An arginine stood out at the target site, projecting from a helix that also carried a histidine and a run of leucine, isoleucine and alanine side chains. The target was a response regulator receiver protein from Sphingomonadaceae, possibly a single domain of it, and the binder was a 68-residue minibinder. All structures and binding outcomes described here were produced by a predictive model, and none was measured.

Target sequence: MVLVVESDAGLRRAMHLLLIARGYGVKAYADEGFLIGDPATRDGACLIAEYRPPYADGIGLLRQLRAARWHHPAILTTDDRSAETESRAHGAGYAHVLRKPFAHHVLLDLVDGVLSRGPRQARE

Starting binder sequence: MTEEEKKALEEAGKEIKKIYLKYRGPEMAKKAEKLVERLSPAVAEILLEALPKVSDEKIVKFVDEELQ

A model of the two together, with the target as the first chain:
């Protein structure tokens, strides 16, 4: 199951469809508070989280999940192109930083990749 | 907005209208097309990728939620 945090409702719904179309189970949330409050997050095998302060803090979210011993791979999405943000994301445990706007096939390739190399294999 | 982006929005709108017509009728299908044409180009490209790979029910649910 892929966990998605995306504040834009249209993009969130579209990412949900895209990942389902690729054969993944998906849970999508408007913000990190909804994800943290959902018991189903323990069954997540991958996180895709937005970083767009002050509206979305995917970096803080993964730090919190790691502290709670959630160790699955994660991908950050952001429109911030700075090396500082990329370094902070990597330091928090993100495997990849994906810049917005992104091509949908790039997202799919990243998800396929992290799930093939993560604790659980990708499901087709 | 680029010509490629405009084309993606128009194409996504036409495909969504075609599907939505089967389930919600012509008036709602026209509304669905107009809604899709107002989405971001990135969302439109995602829709075009997903349309042949998911059931009509999931497409109708997507549009139902966007119209709310």

Each variant was made from the template, meaning the best design up to that point, and all mutations were in the binder.

The first variant carried Ile59Arg/Phe62Leu, both in binder helix 4. The starting design could not be placed reliably on the target, so the original residues had no assignable contacts. The variant ranked worse. Its placement was also uncertain, leaving no structural explanation.

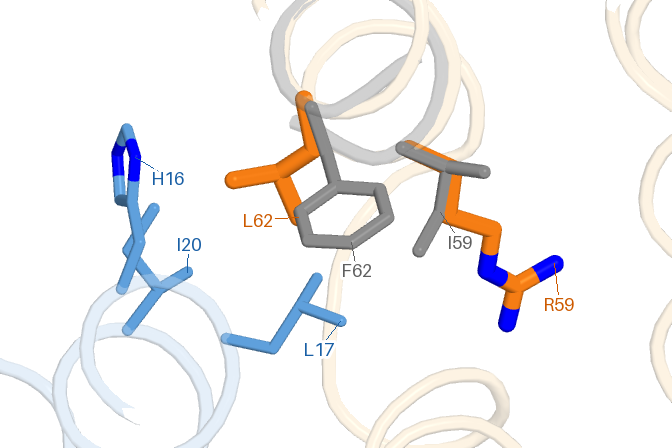
Phe62Leu and Ile59Arg near target His16, Leu17 and Ile20, with the old binder laid onto the new pose, old side chains in gray, new ones in orange and target residues in blue. The close-ups each come from a single predicted structure, whose polar contacts are dashed; the description keeps to bonds found in a majority of the models.

Glu49Ser/Lys58Trp replaced charged residues in helices 3 and 4, neither with a known partner on the target. The pair was predicted to diminish binding. No dependable complex emerged to show why.

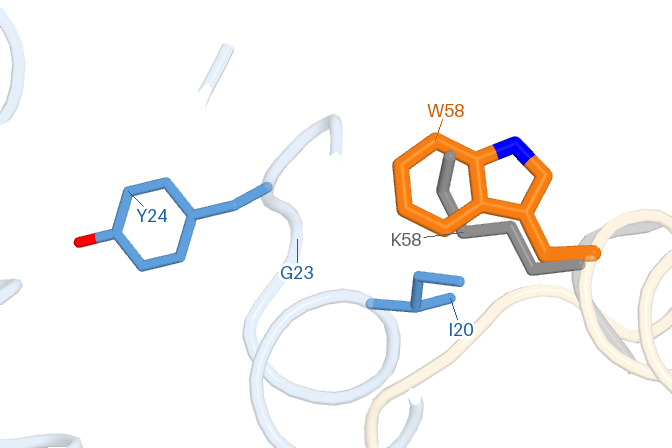
Lys58Trp near target Ile20, Gly23 and Tyr24, with the old binder superposed on the new pose.

Val43Ser/Ala50Val/Lys53Trp altered three positions in helix 3, whose contacts were likewise undefined. By the model, this variant was less likely to bind. It had no settled orientation on the target, and the three effects could not be separated.

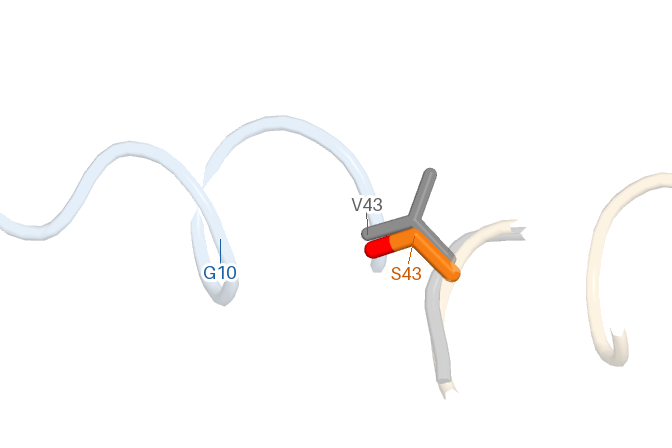
Val43Ser near target Gly10, with the old binder superposed on the new pose.

Ala50Val/Glu65Asn enlarged a small side chain in helix 3 and replaced an acid with a neutral amide in helix 4, again with no earlier contacts to compare. The variant ranked far better and became the template. The binder now adopted a defined position, with its Val50 against target Leu17, Ile20 and Ala21. Binder Asn65 lay against target His16 and Ala28 and formed a hydrogen bond to the Ala28 backbone. Valine plausibly filled out a hydrophobic patch while the amide secured helix 4 to a target strand, although neither mutation was tested alone.

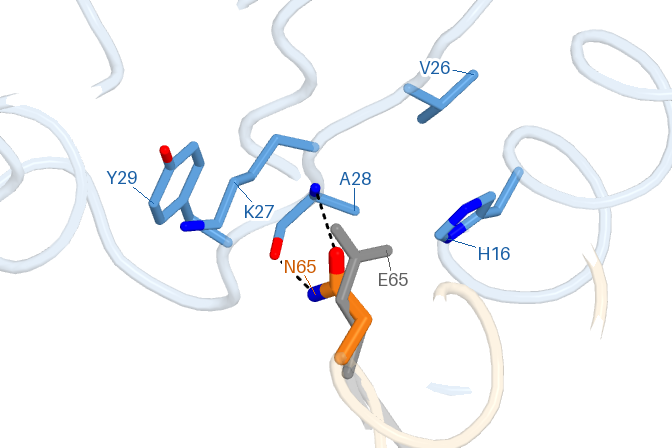
Glu65Asn near target His16, Val26, Lys27, Ala28 and Tyr29, with the old binder superposed on the new pose.

Val50Phe/Lys61Ser/Phe62Thr changed that valine and two residues of helix 4. Binder Lys61 had no persistent contact, whereas Phe62 rested on target Arg13, His16 and Leu17. The mutations were predicted to impair binding severely, and the model could no longer place the binder with confidence. A ring may have been too bulky at position 50, and threonine too small and polar to replace the ring at 62.

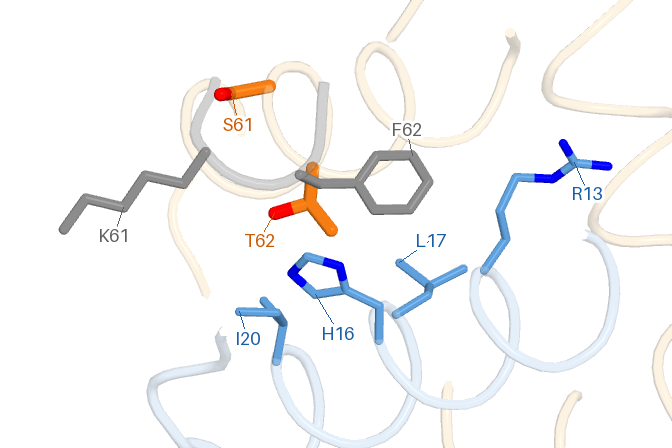
Phe62Thr and Lys61Ser with target Arg13, His16, Leu17 and Ile20.

Phe62Thr/Asn65Met replaced the same phenylalanine along with the asparagine bonded to target Ala28. This variant ranked far worse and lacked a reliable binding mode. The methionine side chain could not reproduce the amide's hydrogen bonding, so a polar anchor and aromatic packing were probably lost together.

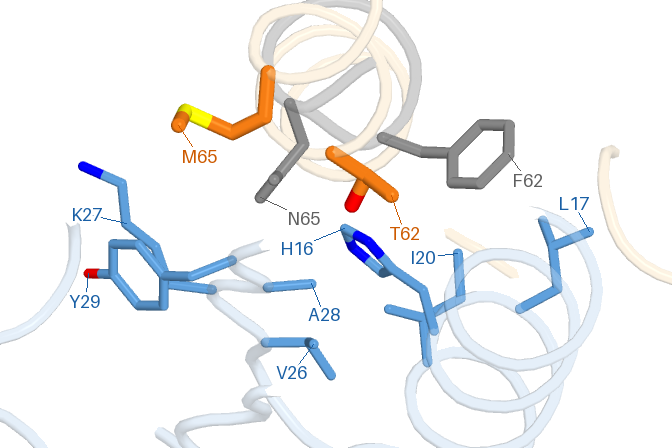
Phe62Thr and Asn65Met, laid onto the template's pose, with target His16, Leu17, Ile20 and Val26 through Tyr29.

In Ile59Trp/Glu66Gly, the original isoleucine only grazed target Ile20, while the glutamate lay against target Arg13 and formed a salt bridge with it. The model judged the variant much less likely to bind and found no convincing complex. Glycine removed the charge pair and may have loosened helix 4, though crowding by tryptophan could also have contributed.

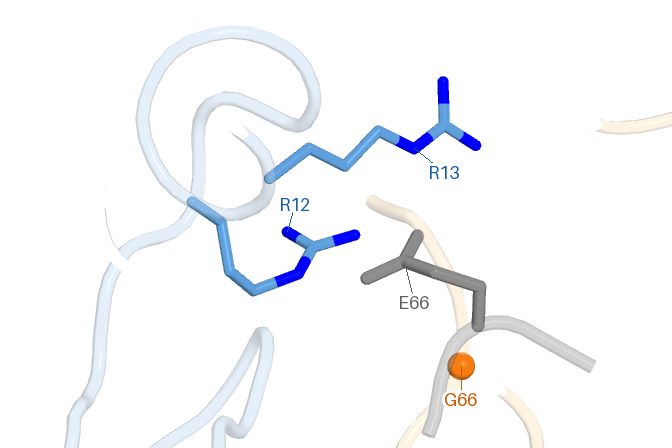
Glu66Gly, laid onto the template's pose, with target Arg12 and Arg13.

Leu39Phe/Asp64Glu changed a loop leucine that touched target Arg13 and a helix 4 aspartate with no lasting target contact. The pair was predicted to improve binding, and both mutations entered the template. Binder Phe39 still lay against target Arg13, and Glu64 gained no steady partner. An aromatic ring may have suited the flat, positively charged end of arginine better than leucine did. Alternatively, glutamate, which favors helices more than aspartate, may have steadied the binder.

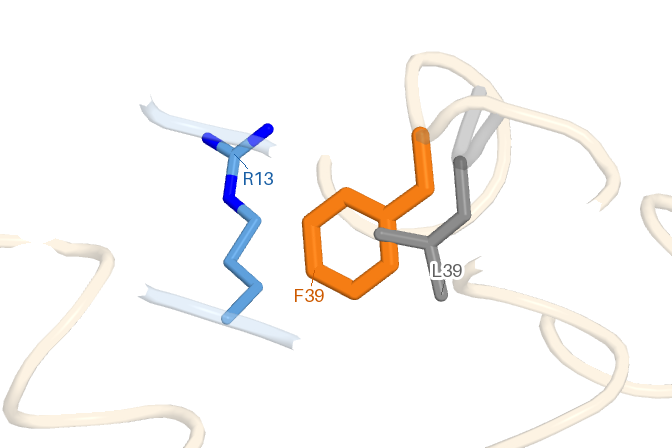
Leu39Phe with target Arg13.

Ile46Tyr/Val50Leu/Asn65Ser altered three interface residues. In helix 3, binder Ile46 contacted target Ala14, Leu17 and Leu18, and binder Val50 met target Leu17 and Ala21. The asparagine touched target His16 and bonded to the Ala28 backbone. The variant ranked far worse, with no trustworthy placement. The larger side chains may have overfilled a closely fitted surface, and serine may have been too short to reach the strand.

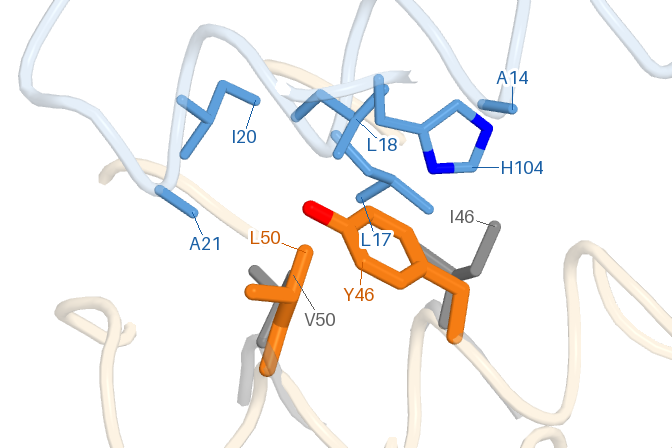
Ile46Tyr and Val50Leu with target Ala14, Leu17, Leu18, Ile20, Ala21 and His104.

Ile46Val/Asn65Glu trimmed the isoleucine on that hydrophobic surface and returned the strand-binding asparagine to its starting identity. This was predicted to diminish binding. Binder Val46 kept the same partners, but Glu65 only brushed target His16 and made no bond to Ala28. Binder Lys58 also lost its contact with target Ile20. The missing hydrogen bond seemed the likeliest cause.

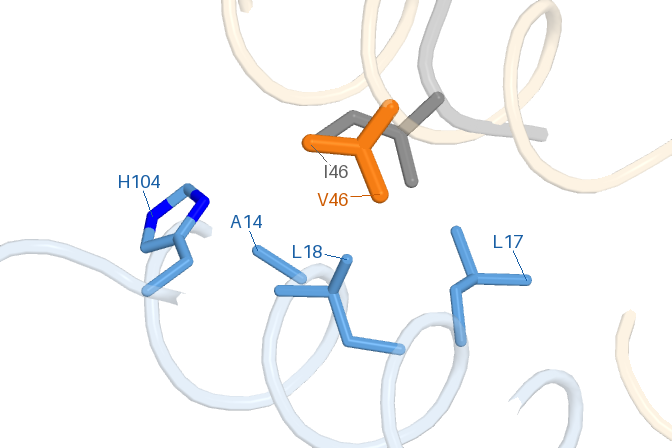
Ile46Val with target Ala14, Leu17, Leu18 and His104.

Leu47Asp/Asn65Glu put acids in place of a helix 3 leucine, which touched target Leu17, and the asparagine beside target His16 and Ala28. By the model, binding became far less likely, and the interface was no longer defined. Besides the loss of the amide, the cost of burying a charge against a leucine probably counted against it.

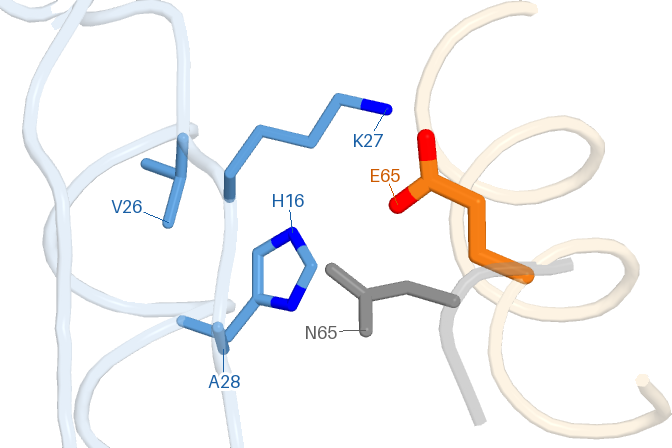
Asn65Glu with target His16, Val26, Lys27 and Ala28.

Ile16Leu/Asn65Glu paired the same replacement of the hydrogen-bonded asparagine with a conservative change in helix 1, where binder Ile16 had no regular target contact. The variant ranked far worse. The new leucine likewise had no partner, and binder Glu65 merely skimmed target His16, Val26 and Lys27. Binder Arg38 gained a backbone hydrogen bond with target Arg13, but their positive charges also came close. That repulsion may have compounded the loss of the strand anchor.

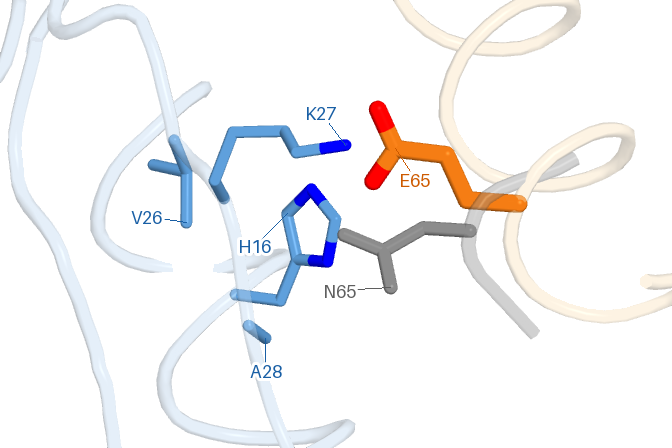
Asn65Glu shown beside target His16 and Val26 through Ala28.

Val43Ala/Leu47Phe/Asn65Glu replaced the asparagine together with binder Val43, which sat against target Gly10 and Arg13, and binder Leu47, which met target Leu17. The set was predicted to impair binding greatly, and no reliable complex was obtained. Alanine may have left a gap and phenylalanine may have crowded the interface, but Glu65 might have accounted for much of the decline.

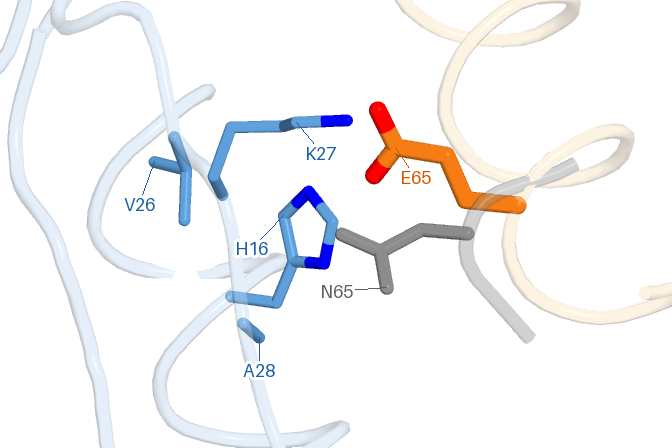
Asn65Glu with target His16 and the strand residues Val26, Lys27 and Ala28.

Ile46Val/Phe62Ile shrank two hydrophobic side chains that both touched target Leu17. The variant ranked far worse and could not be positioned with confidence. Because Val46 had preserved its contacts in an earlier variant, suspicion fell mainly on position 62, where isoleucine, like threonine, probably could not span target Arg13, His16 and Leu17.

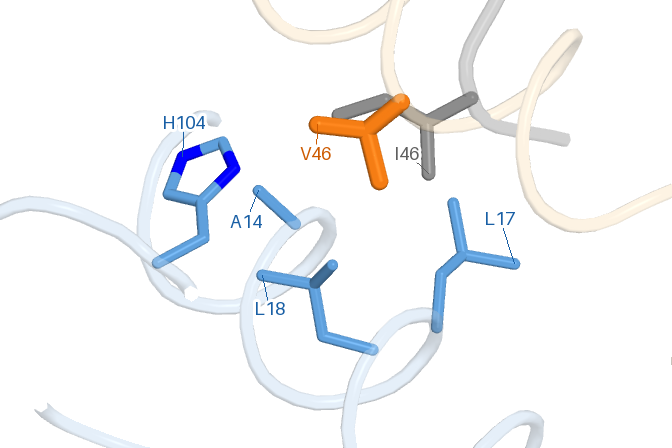
Ile46Val beside target Ala14, Leu17, Leu18 and His104.

Val54Phe/Lys58Ile/Glu66Gln changed a loop valine lying on target Ile20 and Ala21, and two charged residues of helix 4. The lysine touched target Ile20, hydrogen-bonded to the Gly23 backbone and paired with Glu124, while the glutamate formed salt bridges with target Arg12 and Arg13. The mutations were predicted to diminish binding sharply, leaving the binder's position unresolved. Loss of the salt bridges was a plausible cause, as was excess bulk at position 54.

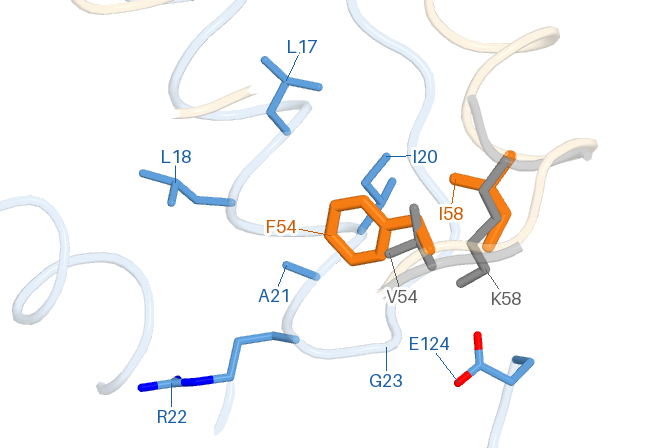
Lys58Ile and Val54Phe, laid onto the template's pose, with target residues including Ile20, Ala21, Gly23 and Glu124.

Gly13Ala/Tyr20Met/Arg38Thr altered two residues in binder helix 1 and one in helix 2, none in sustained contact with the target. The variant ranked better and became the template. Binder Ala13 and Met20 remained without partners, Thr38 lightly touched target Arg13, and binder Asn65 gained contact with target Lys27. These small changes did not clearly explain the gain. Removing a positive charge near target Arg13 may have helped, and alanine may have stabilized helix 1.

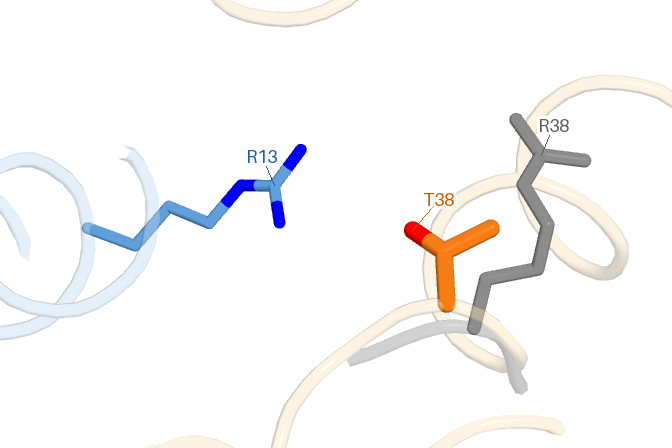
Arg38Thr with target Arg13.

This last variant was the best overall and ranked far better than the starting design. It carried Gly13Ala/Tyr20Met/Arg38Thr/Leu39Phe/Ala50Val/Asp64Glu/Glu65Asn, and its interface was predicted with confidence.

Final binder sequence: MTEEEKKALEEAAKEIKKIMLKYRGPEMAKKAEKLVETFSPAVAEILLEVLPKVSDEKIVKFVENELQ

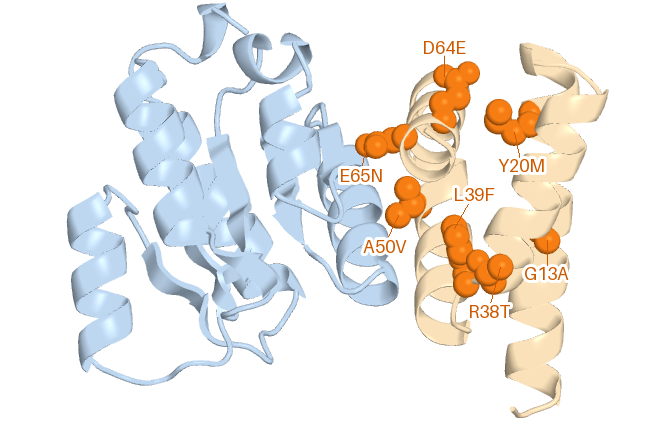
The whole final complex, with the target in pale blue, the binder in pale orange and side chains that differ from the start as orange spheres.

The predictions favored a binder that covered the target's hydrophobic helix face, around Leu17, Ile20 and Ala21, with medium-sized aliphatic side chains. Binder Ile46, Leu47, Val50 and Val54 filled this role, and Val43 extended the packing to target Gly10. An aromatic ring was preferred at binder position 62, across target Arg13, His16 and Leu17. Target Arg13 was further enclosed by binder Phe39 and by Glu66, whose negative charge also paired with target Arg12. Two binder residues reached the target backbone: Lys58 bonded to Tyr24 in the final complex, and Asn65, a short neutral amide, bonded to Ala28.

The predictions disfavored variants with larger side chains in place of binder Ile46, Leu47, Val50 or Val54, a smaller one at 43, a charge at 47, or arginine or tryptophan at 59. They also disfavored those that gave up Lys58, Phe62, Asn65 or Glu66, and hinted that positive charge near target Arg13 was best avoided. Since every variant combined mutations, each of these positional preferences remained an inference.